# Reading an interface one mutation at a time: a minibinder on a BrnT family toxin

The target is a bacterial BrnT family toxin, the toxin half of a toxin-antitoxin pair. The sequence used here may be one domain of it.

Target sequence: MKEIIFEWDENKNQLNKVKHRIDFEEAKTVFYDDDAILFDDPDHSLEEERFLILGITEHDKLCIVSHCYRGEDNIIRIISARKATKNETKTYIRFAGGGRL

The site combines a strand-rich surface (Ile37 to Asp40, Phe51 to Ile53, His67, Tyr69) with helix residues Phe31, Tyr32, Arg94 and Phe95. Greasy and aromatic patches sit beside acidic Asp34, Asp40, Asp41 and Glu49.

The binder is an 86-residue minibinder.

Starting binder: MKIKSLTIEIEVNGKTYTANLEKFGDNVYKVKAKGSDGSSIQFYIYYEDGRLLIPIKDKRGHLPVYVEVLREEKRALREFFKSLRQ

In silico complex, binder last:
């Protein structure tokens, strides 16, 4: 398995920290949540596809993290992070119990 | 147009996967991916609130495979789910 590398724009990190009280160092820990959920992002970014991941950080915050993949999909660029909405929380809980079909 | 199943070829970390995507439920596709190295990966793609989602718990460490399937087929999958809702 290739090692995953995280990167981000530090200015965006600081803006995200002010706006959402979540920095990207914490946001990256969502990728280690075994119950996380990957979403596509239907927004209009045509040059670089973006994805969303919903999961719990190391500080027990349920967050959604916008990101994209670079290299051979081993480089994860974090774009933004925020707390989950009520609906996103319900989605996370529904699948965390073993993934219902 | 109804899409019952799809077969695609993707490449992840130098390995070729043949992925079969098959309708499994009203808002669910089942994906079976077989790698050139003999590996086999199964996971589910759900359609919910206008988004395609994959619960990662099925296989930690297969994130690149999930991404490549979505990258290659998300338009087709979205069109299928939209046609069910109209």
């Amino acid at each position: 398995m290739k090692e995953i590398i995280f990167e981000w724009d530090e200015n965006k990190n600081q803006l995200n920290k002010v706006k959402h009280r979540i920095d990207f160092e914490e946001a990256k820990t969502v990728f280690y949540d075994d119950d996380a959920i990957l979403f596509d992002d239907p927004d209009h970014s045509l040059e670089e596809e973006r994805f969303l991941i919903l999961g719990i950080t190391e500080h027990d915050k349920l967050c959604i993290v916008s990101h994209c993949y670079r290299g051979e999909d081993n480089i994860i660029r974090i774009i933004s992070a925020r707390k989950a909405t009520k609906n996103e929380t319900k989605t996370y809980i529904r699948f965390a119990g073993g993934g219902r079909l | 147009m109804k899409i019952k199943s799809l077969t695609i070829e993707i490449e992840v970390n130098g390995k070729t996967y043949t992925a079969n995507l098959e309708k499994f439920g009203d808002n669910v596709y089942k994906v079976k991916a077989k790698g050139s190295d003999g590996s086999s990966i199964q996971f589910y793609i759900y359609y919910e609130d206008g988004r395609l989602l994959i619960p990662i718990k099925d296989k930690r460490g297969h994130l690149p495979v999930y991404v490549e399937v979505l990258r290659e087929e998300k338009r087709a999958l979205r069109e299928f789910f939209k046609s069910l809702r109209q």

Its strand 5 pairs with the target's backbone around Leu38 and Asp40, the following loop reaches Ala36, and helices 1 and 2 cover the neighbouring surface. Every structure and every verdict on binding below is computed; nothing has been measured.

Each step changes the best design so far, called the parent.

## Step 1: Ile56 to Leu, Val67 to Tyr

Binder Ile56, in the loop after strand 5, packs on target Ala36 and pairs with its backbone. Binder Val67, on helix 1, packs on target Phe51 and Tyr69.

Together the mutations are predicted to be beneficial, and this design becomes the parent. Leu56 keeps the old contacts. Tyr67 adds Leu38 and His67, including a hydrogen bond to His67. A larger aromatic side chain with a polar end probably suits this mixed patch, though the two changes are not separated.

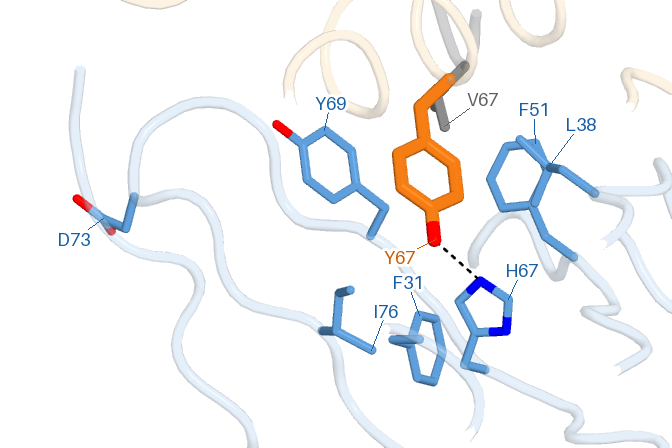
Val67 to Tyr on the binder (old side chain gray, new one orange) near target residues Phe51, His67 and Tyr69 (blue). Each close-up shows one of several predicted models, with close polar atoms joined by dashes; the text follows the consensus of the predictions, so the two can differ.

## Step 2: Arg51 to Met, Arg60 to Phe, Pro64 to Tyr

Binder Arg51, on strand 5, packs on target Phe39, hydrogen-bonds to the backbone of Asp40 and forms a salt bridge with Asp41. Arg60, at the start of helix 1, packs on Tyr32 and pairs with Asp34. Pro64 only grazes Tyr69 and Asn74.

The triple mutant is predicted to bind far worse, so the parent stays. Its modelled complex is too uncertain to yield new contacts. Losing two positive charges beside acidic residues is a likely contributor.

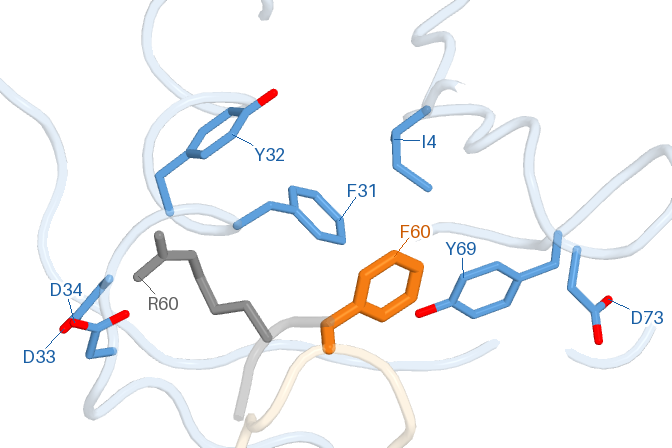
Arg60 to Phe on the binder, near target residues Tyr32 and Asp34.

## Step 3: Arg51 to His, Pro55 to Ala, Arg71 to Leu

Arg51 holds the Phe39, Asp40 and Asp41 contacts just described. Pro55, also on strand 5, packs on target Phe95, and Arg71, on helix 1, hydrogen-bonds to the backbone of Tyr69.

This combination is predicted to be strongly deleterious and is dropped. No trustworthy arrangement emerges, so the blame cannot be assigned. Leu71 cannot replace the side-chain hydrogen bond of Arg71, which may be part of the cost.

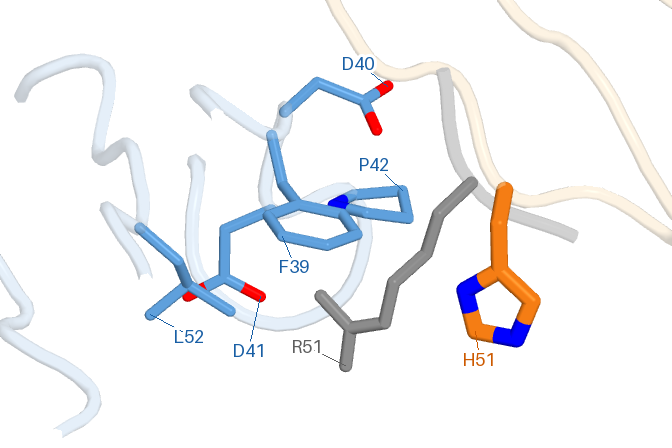
Arg51 to His, laid onto the earlier design's pose, near target residues Phe39, Asp40 and Asp41.

## Step 4: Arg51 to Lys, Tyr67 to Arg

Arg51 is again the residue facing Phe39, Asp40 and Asp41. Tyr67 packs on Leu38, Phe51, His67 and Tyr69, with its hydrogen bond to His67.

The prediction is much weaker binding, and the parent is kept. Lys51 finds no steady partner on the target. Arg67 gains a salt bridge with Asp73 but loses Leu38 and His67. One new charge pair apparently does not repay what the two positions give up.

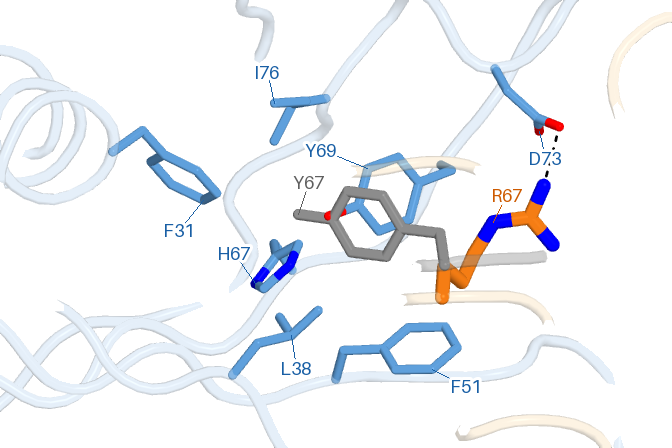
Tyr67 to Arg on the binder, near target residues Phe51, Tyr69 and Asp73.

## Step 5: Leu52 to Phe, Tyr67 to His

Binder Leu52, on strand 5, packs on target Asp40 and pairs with it backbone to backbone. Tyr67 makes the contacts given in step 4.

The pair is predicted to be probably deleterious, a less certain call, and the parent is unchanged. Both new residues keep the listed contacts, even the hydrogen bond from position 67 to His67. The contacts therefore do not explain the loss.

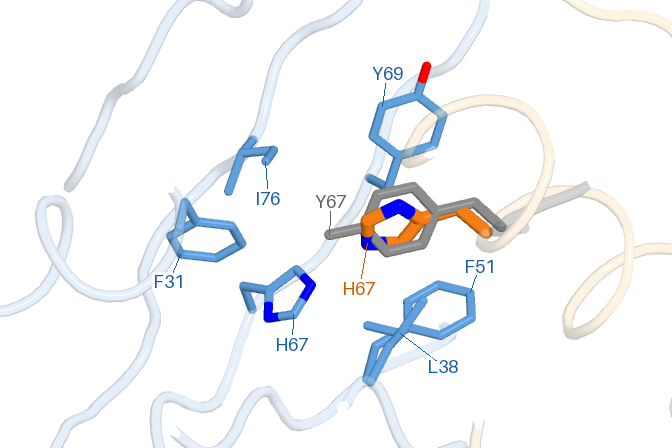
Tyr67 to His on the binder, near target residues Leu38, Phe51, His67 and Tyr69.

## Step 6: Glu68 to Pro, Lys74 to His

Glu68, on helix 1, lightly touches target Tyr69 and Gly71. Lys74, on helix 2, lies at the edge of Asp40 and Glu49.

This design is predicted to bind far worse and goes no further. The model gives no dependable view of the new interface. Since the original contacts are slight, the likelier problem is proline within a helix, which tends to disrupt it.

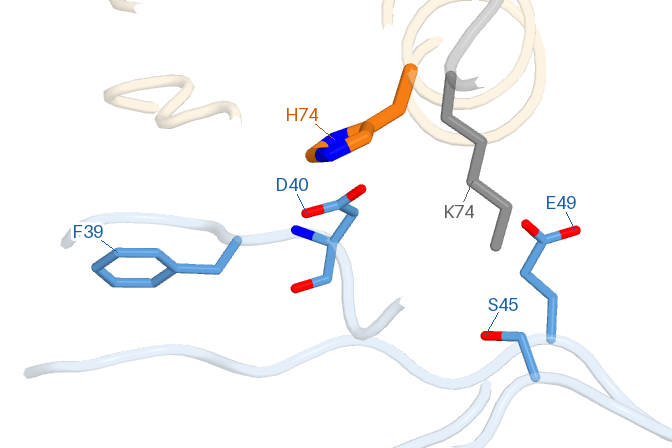
Lys74 to His, laid onto the earlier design's pose, near target residues Asp40 and Glu49.

## Step 7: Leu53 to Ala, Leu63 to Ala

Leu53, on strand 5, packs on target Ile37, Phe39 and Phe95. Leu63, on helix 1, makes minor contact with Ile4 and Leu38.

Binding is predicted to be worse, and the parent remains. Ala53 reaches only Phe39, while Ala63 has no lasting contact. The small side chains probably leave greasy surface uncovered, most clearly at position 53.

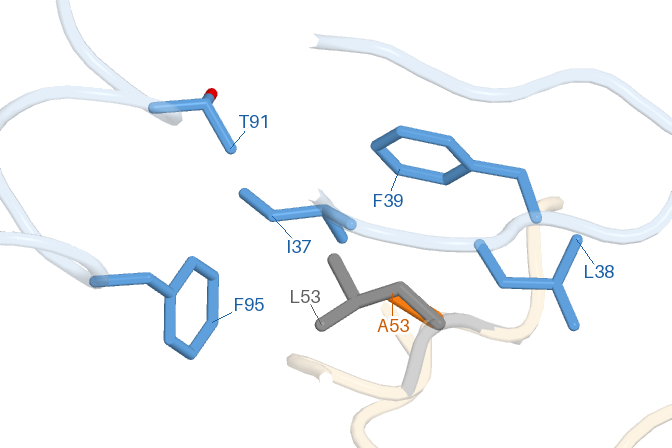
Leu53 to Ala on the binder, near target residues Ile37, Phe39 and Phe95.

## Step 8: Tyr67 to Phe, Arg78 to Tyr

Tyr67 has its aromatic packing and its hydrogen bond to His67. Arg78, on helix 2, packs on target Pro42.

The double mutant is predicted to be strongly deleterious, leaving the parent in place. Its pose is not reliable enough to compare contacts. Phe67 lacks the hydroxyl group, and Tyr78 lacks arginine's positive charge near an acidic region; either could matter.

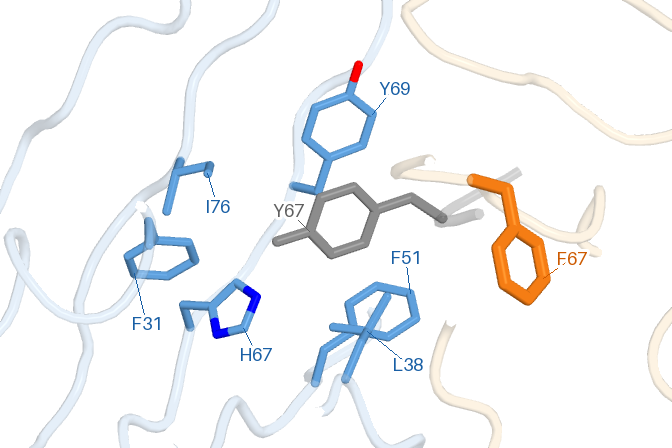
Tyr67 to Phe, laid onto the earlier design's pose, near target residues Leu38, Phe51, His67 and Tyr69.

## Step 9: Leu52 to Ile, Leu56 to Phe

Leu52 pairs with and packs on target Asp40. Leu56 does the same with Ala36.

These mutations are predicted to bind worse, and the parent carries on. Ile52 preserves its contacts, and Phe56 even adds Ile53. Nothing in the contacts accounts for the result; it does show that an extra contact is no guarantee of a better prediction.

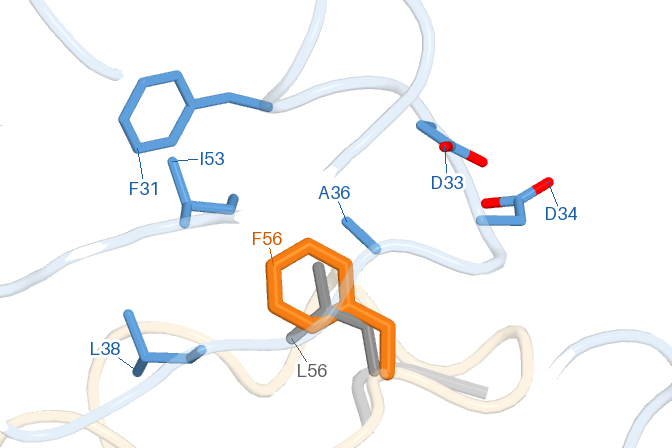
Leu56 to Phe on the binder, near target residues Ala36, Leu38 and Ile53.

## Step 10: Asn13 to Tyr, Leu63 to Phe, Tyr67 to Phe

Asn13, in a loop, brushes target Met1, Lys2, Gly71 and Asn74. Leu63 sits lightly against Ile4 and Leu38, and Tyr67 packs at its aromatic patch.

The triple mutant is predicted to bind far worse, and the parent holds. Tyr13 packs on Lys2 and Phe63 on Ile53, but Phe67 loses His67, and Arg71 loses its hydrogen bond to the Tyr69 backbone. Lost polar contacts plausibly outweigh the added packing.

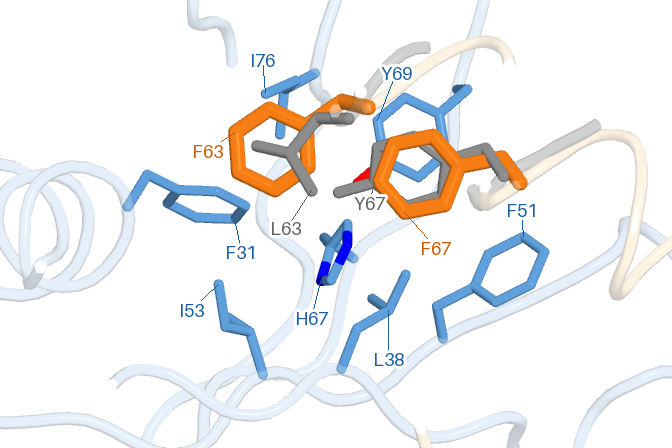
Tyr67 to Phe and Leu63 to Phe on the binder, near target residues Phe51, Ile53, His67 and Tyr69.

## Step 11: Pro64 to Leu, Tyr67 to Phe

Pro64 makes slight contact with target Tyr69 and Asn74. Tyr67 is the neighbour that bonds to His67.

Predicted binding falls sharply, so the parent is retained. With no settled pose, the new contacts are unknown. Removing the tyrosine hydroxyl is one plausible cost, but Leu64 may contribute too.

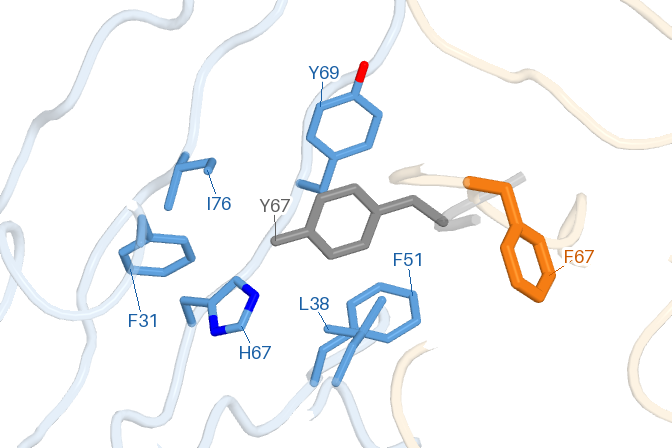
Tyr67 to Phe, laid onto the earlier design's pose, near target residues Phe51, His67 and Tyr69.

## Step 12: Gly61 to Lys, Tyr67 to Leu

Gly61, on helix 1, barely meets target Met1. Tyr67 spans Leu38, Phe51, His67 and Tyr69.

The change is predicted to be deleterious and is not adopted. Lys61 gains no steady contact. Leu67 still packs on Phe51 and Tyr69 and now meets Asp73, but it loses Leu38 and His67. A nonpolar side chain cannot restore the hydrogen bond, which probably hurts.

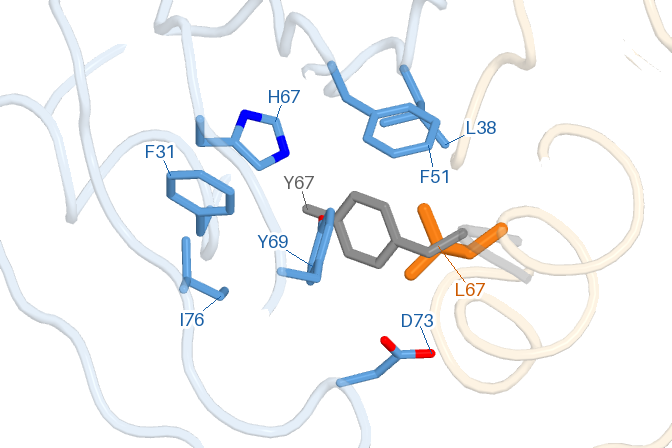
Tyr67 to Leu on the binder, near target residues Phe51, His67, Tyr69 and Asp73.

## Step 13: Leu52 to Lys, Tyr67 to Leu, Glu68 to Arg

Leu52 is paired with Asp40, Tyr67 with its aromatic patch, and Glu68 hardly touches Tyr69 and Gly71.

Together they are predicted to bind far worse, and the parent stands. Lys52 keeps its Asp40 contacts, and Arg68 only skims Asp73. Leu67 again loses Leu38 and His67. Placing positive charges near acidic residues evidently is not enough by itself.

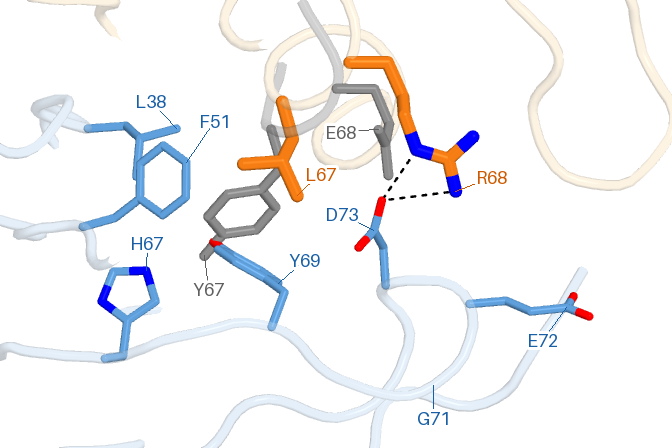
Tyr67 to Leu and Glu68 to Arg on the binder, near target residues Phe51, His67, Tyr69 and Asp73.

## Step 14: Leu56 to Tyr, Tyr67 to Ile

Leu56 packs on and pairs with target Ala36. Tyr67 supplies the aromatic packing and the His67 hydrogen bond.

This pair is predicted to be strongly deleterious, and the parent survives. The interface cannot be modelled with confidence. Ile67 has neither an aromatic ring nor a polar group, a likely handicap, though Tyr56 may share the blame.

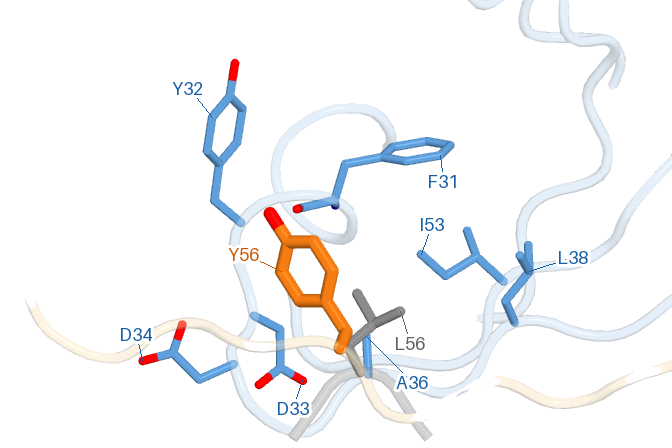
Leu56 to Tyr, laid onto the earlier design's pose, near target residues Ala36, Leu38 and Ile53.

## Step 15: Asp58 to Gln, Arg78 to Val

Asp58, in the loop before helix 1, pairs with the backbone of target Asp34, yet their like charges lie close. Arg78 packs on Pro42.

The double mutant is predicted to bind worse, and the parent is kept. Neither Gln58 nor Val78 holds a steady contact. Relieving the charge clash probably cannot compensate when the backbone pairing also disappears.

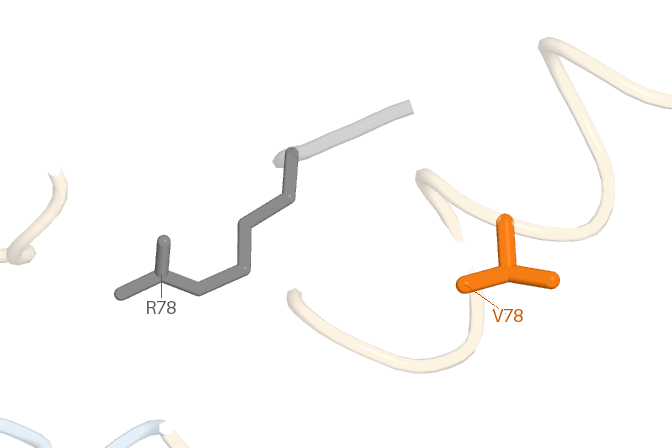
Arg78 to Val, with the old binder laid onto the new pose; no target residue is close enough to be drawn.

## Step 16: Leu52 to Arg, Lys57 to Leu, Tyr67 to Ile

Leu52 lies against Asp40. Lys57, in the loop, hydrogen-bonds to the backbone of target Phe95 and pairs with the backbone of Asp34. Tyr67 fills the patch around His67.

The prediction is far worse binding, and the parent is untouched. The complex is too poorly defined to interpret directly. Leu57 cannot make the side-chain hydrogen bond of Lys57, one possible loss among three.

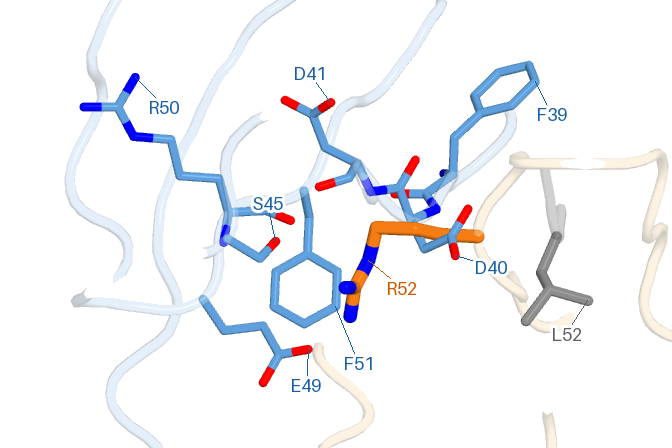
Leu52 to Arg, laid onto the earlier design's pose, near target residues Asp40, Asp41 and Glu49.

## Step 17: Asn13 to Gln, Arg51 to His, Asp58 to Gly

Asn13 grazes Met1, Lys2, Gly71 and Asn74. Arg51 contacts Phe39, Asp40 and Asp41, and Asp58 pairs with Asp34 despite their like charges.

This combination is predicted to be beneficial and becomes the new parent. Gln13 packs on Lys2 and hydrogen-bonds to its backbone and to Asn74. His51 keeps Phe39 and the Asp40 backbone but gives up the Asp41 salt bridge. Gly58 keeps the backbone pairing without the negative charge, which probably helps, though no mutation is isolated.

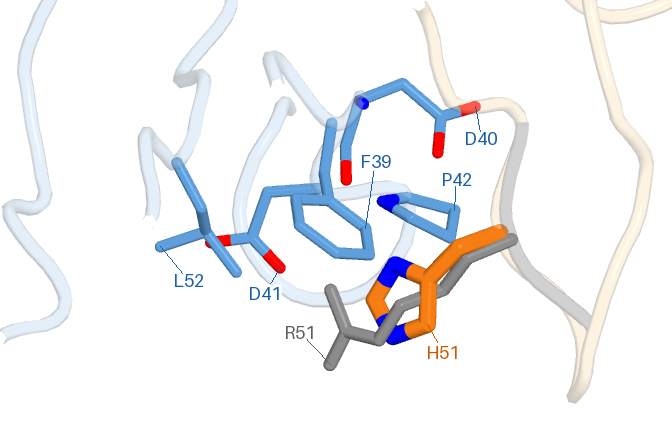
Arg51 to His on the binder, near target residues Phe39, Asp40 and Asp41.

## The final design

The design from step 17 is the overall best, predicted to bind far better than the starting binder. It carries Gln13, His51, Leu56, Gly58 and Tyr67.

Final binder: MKIKSLTIEIEVQGKTYTANLEKFGDNVYKVKAKGSDGSSIQFYIYYEDGHLLIPLKGKRGHLPVYYEVLREEKRALREFFKSLRQ

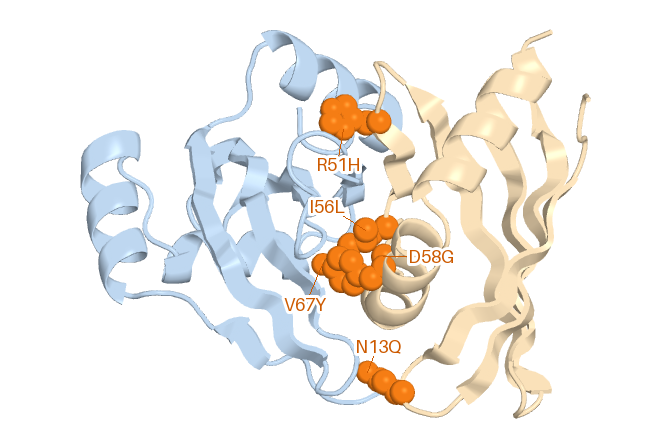
The whole final complex, with the target pale blue, the binder pale orange, and side chains that differ from the start as orange spheres.

## What this target wants from a binder

The predictions favor tyrosine at binder position 67, against Leu38, Phe51, His67 and Tyr69. Designs with Phe, Leu, Ile, Arg or His there all rank lower, His least certainly, and always alongside other mutations. An aromatic ring with a polar group is the best-supported choice.

Strand 5 and its loop carry the centre. Leu52 and Leu56 are best left alone: their replacements never help, even where contacts persist. Leu53 should stay large and greasy to cover Ile37, Phe39 and Phe95. Position 58 favors a small, uncharged glycine that preserves the pairing with Asp34; uncharged Gln loses it.

Position 51 is subtler. His appears in both a failed and a successful combination, so its effect depends on context or on its companions. At position 13, Gln looks better suited than Tyr to the polar surface at Lys2 and Asn74.

On the helices, the predictions favor keeping Arg60 near Asp34, Arg71 at the Tyr69 backbone, and Arg78 near Asp40 and Pro42. Avoid proline at position 68, trading away polar contacts for grease, and adding charge or bulk without checking what is lost. Since most mutations came in groups, these are leanings, not proofs.